Side-chain substitutions in a minibinder against a YacL family protein

The target was a YacL family protein from Bacterioplanoides: MEYQFYQGARGPVAELSMEQAAIGRWLSDEIGADTDRVNGLLHNIAEIRDGIFLELDVDGKEFRLTLNKDEVEIKANSLVNNLDADSAEQMDAEGLSFYDSEEVAGCGLDDFEALLIAWLEYCS

The starting binder had 65 residues: SSEERERRRELRREAMIRIIEEFRENGLDDFEEFKRVAREIAREYGVFLPRSILKSLFEWLKRRQ

Co-folded model of the target and the binder:
């Protein structure tokens, strides 16, 4: 997973690849330089790996974060509401290939942990 | 750019075609096994398919058996 960090006009920015744009938007806009939240998430990841609990769901302002021992998904709140039963029944395989990576993205848990550690170091 | 976005969507489409063919040949009834195989295929195209997208694809395929 590739990423770059830089200082934007309104604080630090995480720029990820186009396929993981939602992760970059979440990290930049919802976490920002809040190192306490980053450390909290790193602690939760350790707890999941130790088997203390299986899954974490975090509702944010724009996105929902879901993570478990295998992977992370970040999905826009507008997409969560629109993907209820009716939308899922109407979507075919071709339509599923046109999802917007600014609205939903995922990565492995190891990649996400590495991203958070790097972000913590950048913001400290 | 819009050209790079279009190229990424085409790669997803090609990966999904391969994933559908694999499901039809092997009848993957377990979602976690389907997800693992699908991600191995998608890796060849340089894409990571989110869990919720794979879940929707799996459910769609199960209905069309």
């Amino acid at each position: 997973m590739e990423y770059q960090f830089y200082q934007g006009a309104r604080g630090p920015v995480a720029e990820l690849s186009m396929e993981q744009a939602a992760i970059g938007r979440w990290l930049s806009d919802e976490i920002g330089a809040d190192t306490d939240r980053v450390n909290g998430l790193l602690h939760n990841i350790a707890e999941i790996r130790d088997g203390i609990f299986l899954e974490l769901d975090v509702d944010g302002k724009e996105f929902r974060l879901t993570l478990n021992k295998d992977e992370v998904e970040i999905k826009a709140n507008s997409l969560v509401n629109n993907l209820d039963a009716d939308s899922a029944e109407q979507m075919d395989a071709e339509g599923l290939s046109f999802y917007d990576s600014e609205e939903v993205a995922g990565c492995g848990l190891d990649d996400f942990e590495a991203l958070l550690i790097a972000w913590l170091e950048y913001c400290s | 750019s819009s050209e790079e976005r279009e190229r990424r969507r085409e790669l997803r489409r090609e990966a999904m075609i391969r994933i559908i063919e694999e499901f039809r040949e092997n009848g993957l009834d377990d979602f976690e096994e389907f997800k693992r195989v699908a991600r191995e295929i998608a890796r060849e195209y340089g894409v990571f398919l989110p869990r919720s997208i794979l879940k929707s694809l799996f459910e769609w395929l199960k209905r069309r058996q």

The binder's first helix lay against target loops carrying M18, E19 and L96 to Y99. Its second helix offered positive charges to target E71, and the following loop and third helix covered the target's strands around E73 and V104 to C107. All structures and outcomes here come from prediction rather than measurement. Each design was compared with the baseline, the best design up to that point. Residues belong to the binder unless assigned to the target.

The first substitution, R12M, replaced a first-helix arginine that formed a salt bridge with target E19 and hydrogen bonds to the target backbone at S97 and Y99. The predicted outcome was a gain in binding. The binder shifted, and M12 rested against target E19 and Y99, suggesting that a nonpolar chain suited this spot better than a charge. R12M entered the baseline.

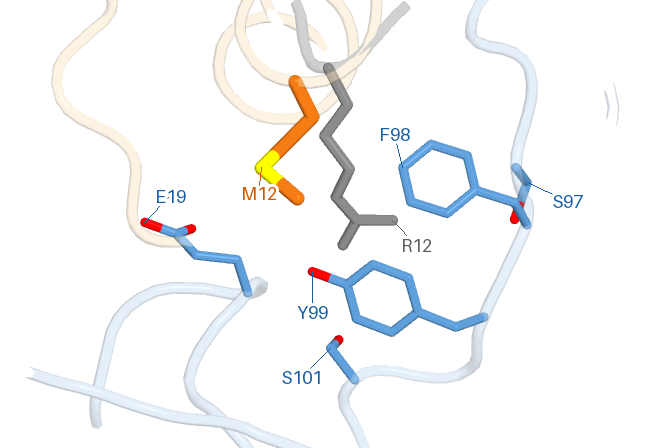
R12M near target E19, S97 and Y99, with the old side chain gray, the new one orange and target residues blue. These views use one predicted model apiece and draw its polar contacts as dashes; only those that persist from model to model count as bonds in the text.

M12N put a short amide in place of the methionine lying against target E19 and Y99. A large impairment was predicted, and M12 stayed. N12 only grazed target Y99, probably being too short and polar to cover the ring.

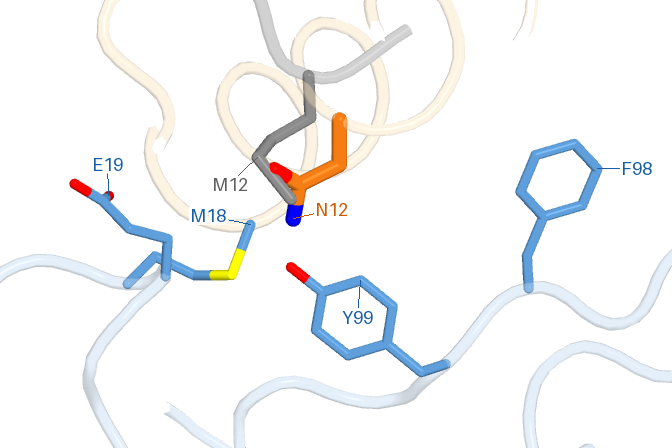
M12N beside target E19 and Y99.

R39F changed a second-helix arginine that paired with target E71. Binding was expected to be greatly diminished, so R39 remained. The phenylalanine still met the glutamate but could not complement its charge, which likely explained the loss.

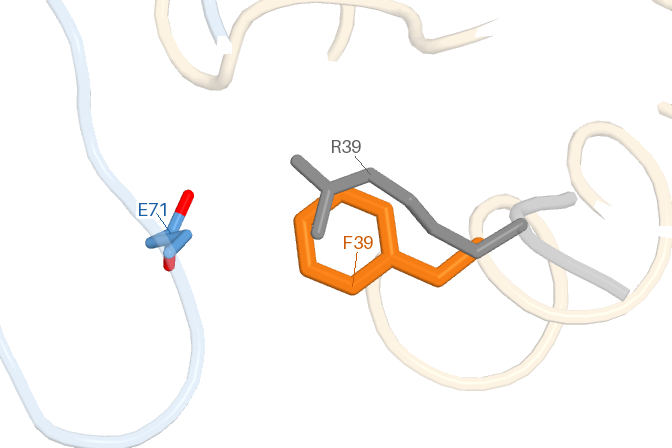
R39F beside target E71.

I17Y enlarged a first-helix residue that brushed target E94 and G95. The variant was predicted to bind about as well and was not kept. Y17 leaned on target E94, and W60 gained a hydrogen bond to the backbone of target M91, but M16 left target F98. These changes may have offset one another.

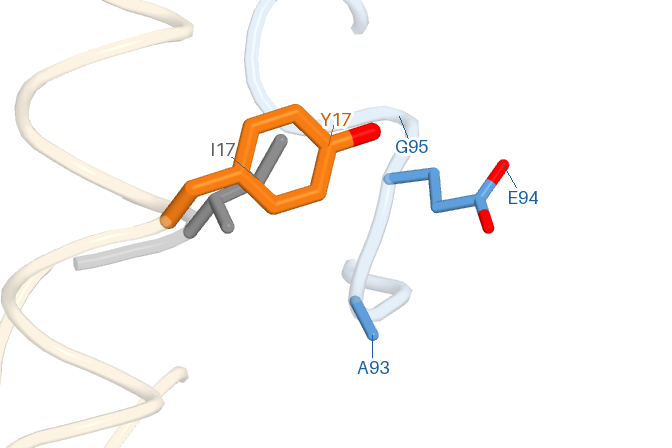
I17Y near target A93, E94 and G95.

The next design combined R8L and S56I. R8, in the first helix, had formed a salt bridge with target E19, while S56, in the third, scarcely reached target D84 and M91. The computed outcome was a loss of binding, and the pair was dropped. L8 lay against target M18 and E19, and I56 met target L83, S87, A88 and M91. The added packing perhaps failed to repay the missing salt bridge.

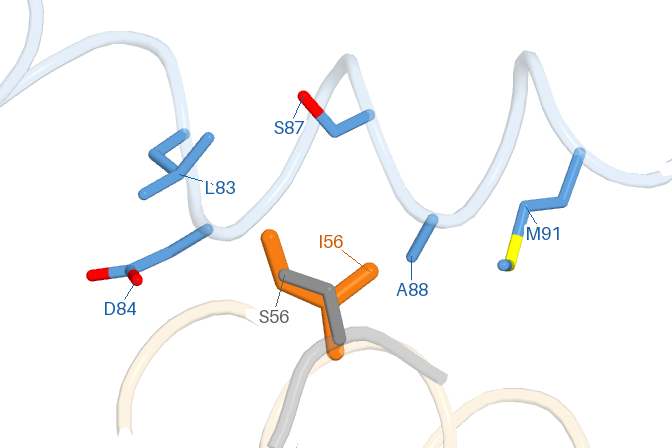
S56I among target L83, S87, A88 and M91.

S56I was then paired with F48W. The serine had little contact, whereas F48, in the loop, covered target G106 to G108. The prediction was an improvement, and both joined the baseline. W48 covered the same stretch and reached target E71, while I56 met target L83 and D84. Glycines leave a strand's backbone accessible to a broad ring, which may have favored tryptophan, but either substitution could have supplied the gain.

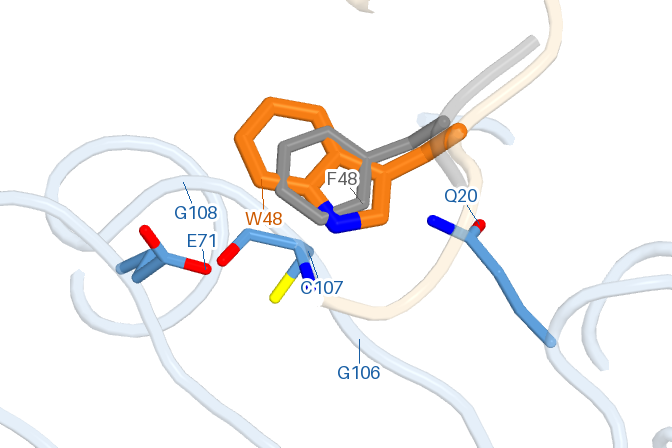
F48W near target E71 and G106 to G108.

R13K altered a first-helix residue in faint contact with target E94. Binding was expected to be essentially unaltered, and R13 stayed. Lysine only skimmed target E94 and L96, so either positive side chain seemed adequate.

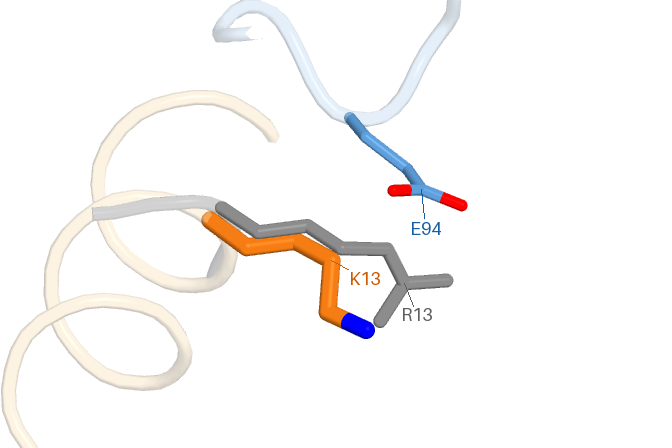
R13K beside target E94.

R9H, R51K and I53M came together. R9 had touched target M18; in the third helix, R51 met target E71 and E73, and I53 sat against target Y99 and V104. The variant was predicted to be far less able to bind and was discarded. Those contacts all survived, M53 added target F98, and E4 approached the like-charged target E2. The contacts did not clearly explain so large a loss.

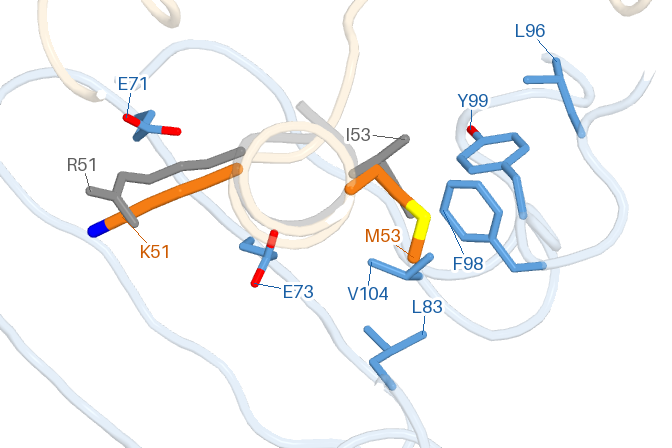
I53M and R51K near target E71, E73, Y99 and V104.

R8L was next made alone, replacing the arginine that touched target M18 and paired with target E19. The predicted outcome was weaker binding, so R8 remained. Leucine touched both residues without the salt bridge, and several contacts elsewhere rearranged. This pointed to a useful charge at position 8, and suggested that R8L had burdened its earlier pairing with S56I.

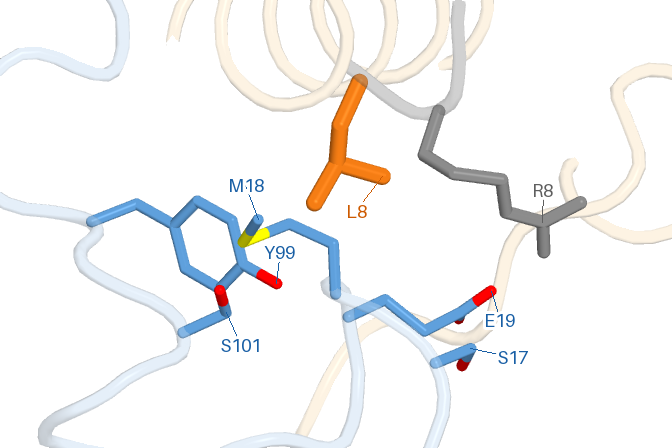
R8L near target M18, E19 and Y99.

V47G removed a loop side chain that just reached target E19. Impairment was predicted, and the substitution was rejected. G47 made no lasting contact, M12 lost target E19 and Y99, and W48 lost target G108. Glycine's flexibility may have loosened a loop that positioned other residues.

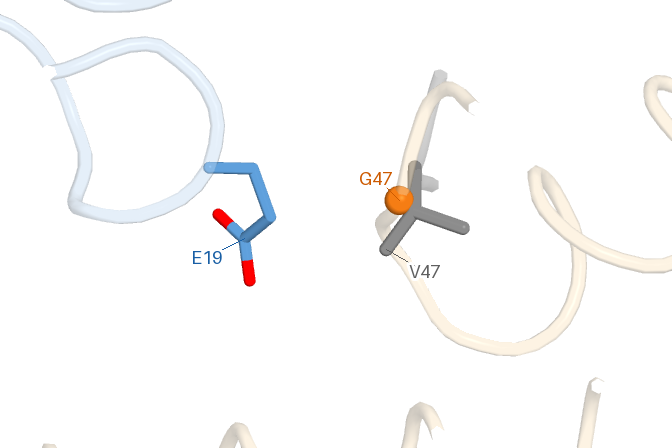
V47G beside target E19.

R64A trimmed a third-helix residue with no persistent target contact. Binding was expected to stay about the same, and R64 was retained. Alanine made no lasting contact either, consistent with a position outside the interface.

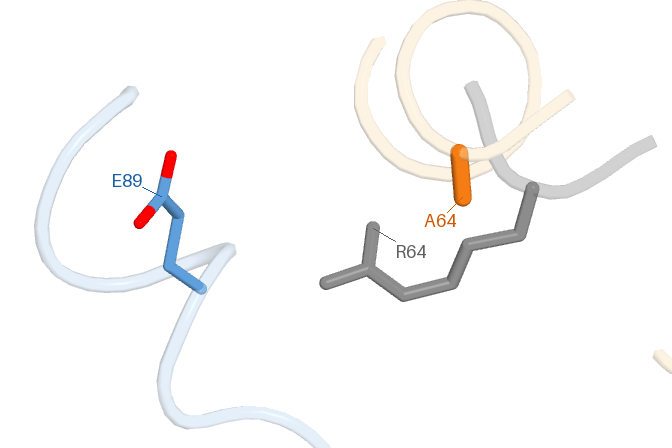
R64A shown with target E89.

M12L, M16K and V47L were introduced together. M12 had rested on target E19 and Y99, and M16, a helical turn away, on target L96, while V47 grazed target E19. The variant was predicted to bind better and became the baseline. L12 met target S97 and Y99, K16 kept target L96, and L47 settled against target E19. R8 gained hydrogen bonds to target Y99, and the W48 backbone gained one to target E19, although W48 lost target E71 and G108. A closer fit around the target's loops was a plausible cause, with no single substitution isolated.

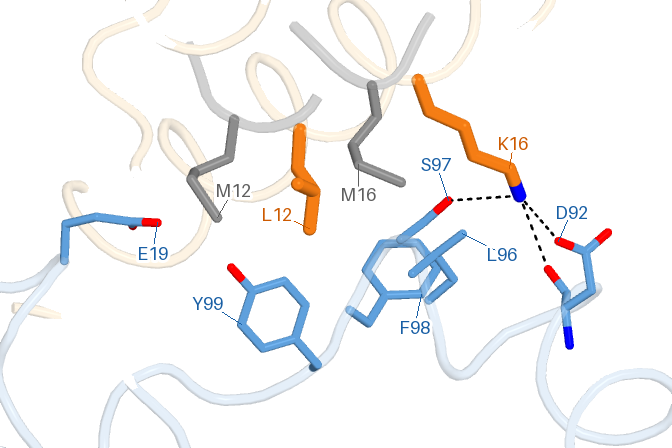
M12L and M16K near target E19, L96, S97 and Y99.

The following design carried R8K, L12A and R63L. R8 had engaged target M18, E19 and Y99, L12 touched target S97 and Y99, and R63, in the third helix, paired with target E89. The computed outcome was a large loss of binding, and the baseline stood. K8 hydrogen-bonded to target S101 but lacked arginine's salt bridge and bonds to target Y99, while A12 and L63 fell out of contact. Any of these losses could have contributed.

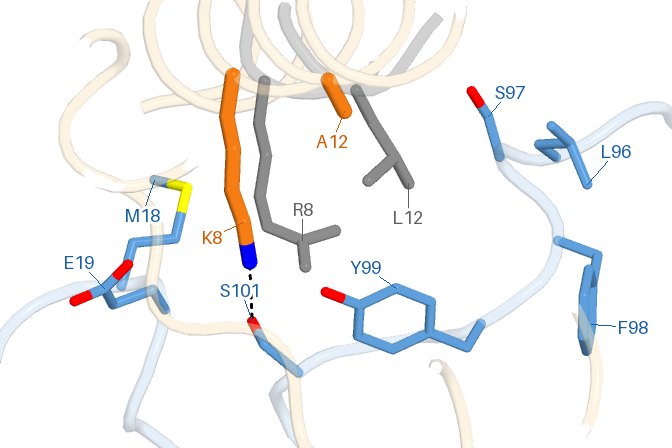
R8K and L12A near target E19, Y99 and S101.

P50Y replaced the loop proline nestled among target E73, Y99, V104 and A105. Severe impairment was predicted, and P50 stayed. The binder could not be placed reliably, leaving its new contacts unknown. Tyrosine may have been too bulky, or the loop may have needed proline's rigidity.

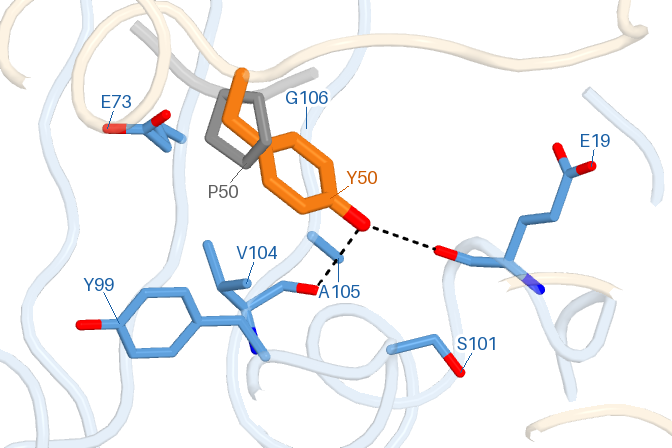
P50Y shown with target E73, Y99, V104 and A105.

P50I changed the same proline, alongside E4D and K35H. E4 had touched target M18, and K35, in the second helix, paired with target E71. Binding was expected to be much diminished, and none was kept. D4 retained its contact, H35 lost the salt bridge, and I50 met target E73, K75 and V104 but not target Y99 or A105. This again fitted a preference for proline, though the lost charge could also have mattered.

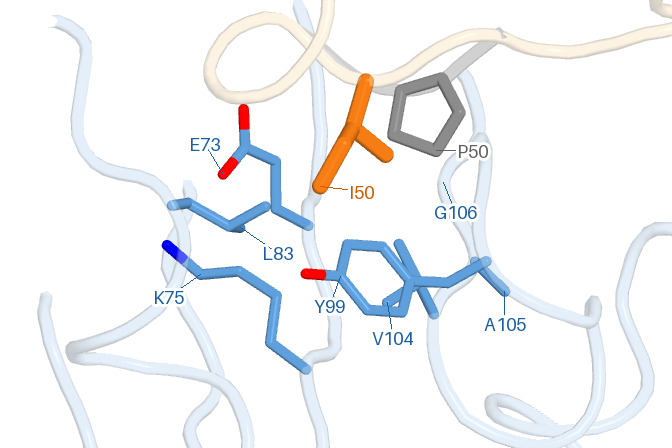
P50I near target E73, K75, Y99 and V104.

L12N and R13L altered neighbors that lay against target S97 and Y99, and target F98, respectively. The variant was predicted to bind far less well and was set aside. N12 moved to target F98 and L13 to target L96, while R8 lost its salt bridge and hydrogen bonds. Given the earlier M12N result, asparagine was the likelier cause.

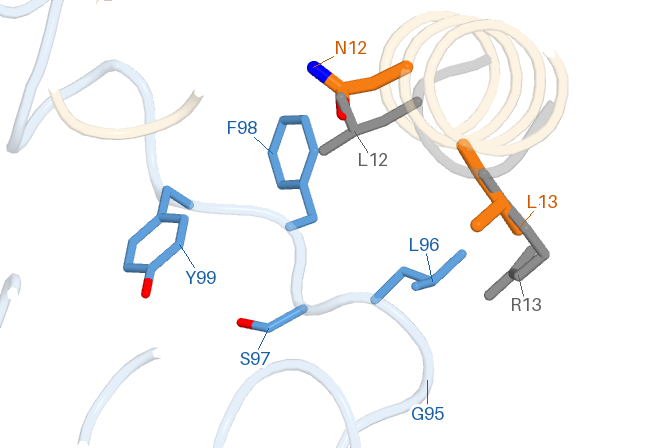
L12N and R13L along target L96 to Y99.

W48S came with S52L. W48 had covered target G106 and C107, and S52, in the third helix, hydrogen-bonded to target E73 through both backbone and side chain. The predicted outcome was a steep loss of binding, so neither was adopted. S48 touched target E19 but left the strand uncovered. L52 reached target K75 and L83 and kept only the backbone bond. Losing the ring, the hydroxyl or both probably outweighed the new packing.

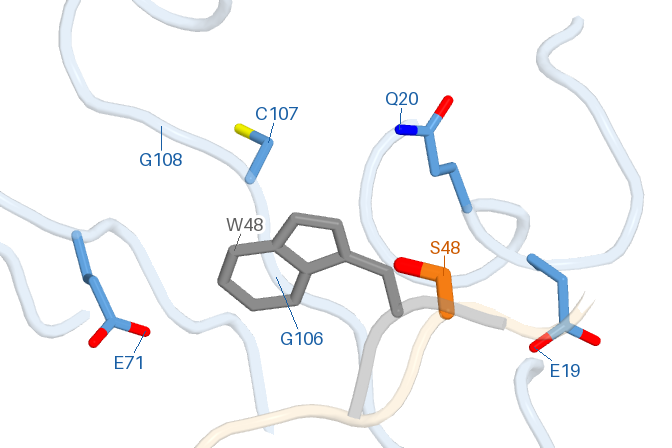
W48S near target E19, G106 and C107.

L12H, L47R and I56G replaced three aliphatic residues: L12 on target S97 and Y99, L47 on target E19, and I56 on target L83 and A88. The prediction was a major impairment, and the baseline held. H12 kept target Y99, and R47 formed a salt bridge with target E19 and a hydrogen bond to target Y99. However, R8 lost its own bonds to that tyrosine, and G56 had no stable contact. The new polar links apparently could not make up for these losses, and glycine may also have weakened the helix.

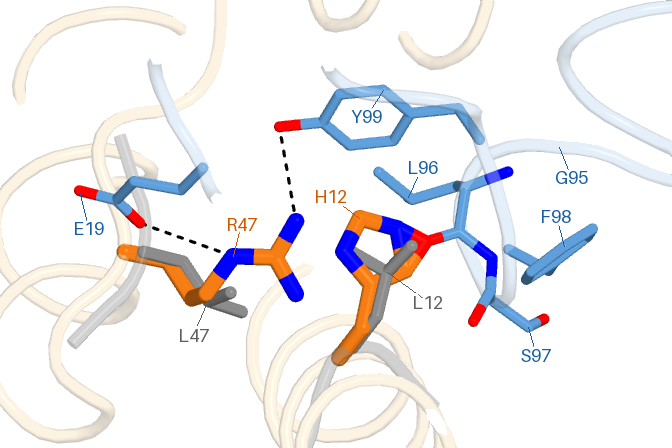
L12H and L47R near target E19, S97 and Y99.

The best design carried R12L, M16K, V47L, F48W and S56I, and was predicted to bind far better than the start, with a confidently modelled interface: SSEERERRRELLREAKIRIIEEFRENGLDDFEEFKRVAREIAREYGLWLPRSILKILFEWLKRRQ

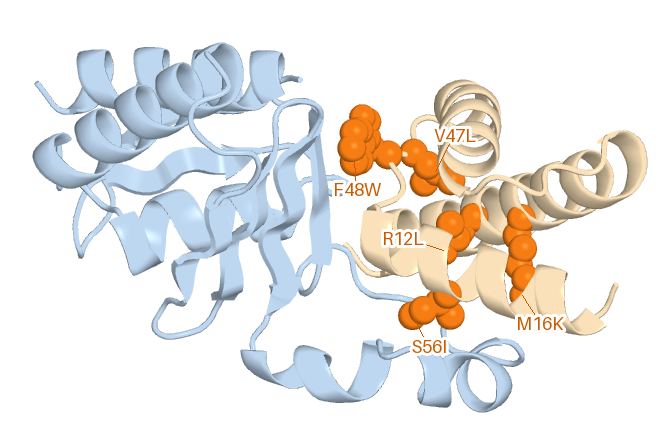
The final complex, with the target pale blue, the binder pale orange and side chains that differ from the start as orange spheres.

Overall, the predictions favored nonpolar packing around target Y99, bordered by positive charges facing the target's glutamates. Position 12 did best with methionine or leucine, and arginine beat the nonpolar alternative at both 8 and 39, opposite target E19 and E71. In the loop, the favored designs had an aliphatic residue at 47, a large aromatic at 48 over target G106 and C107, and proline at 50. In the third helix they had serine at 52 bonding to target E73, and isoleucine at 53 and 56 near target L83, although the evidence for 48, 52, 53 and 56 came only from combined substitutions. Positions 13, 17 and 64 each tolerated a single substitution without benefit. The predictions argued against small or polar residues at 12, glycine at 47, replacing P50, and trading the salt bridges of R8 or R39 for nonpolar contact.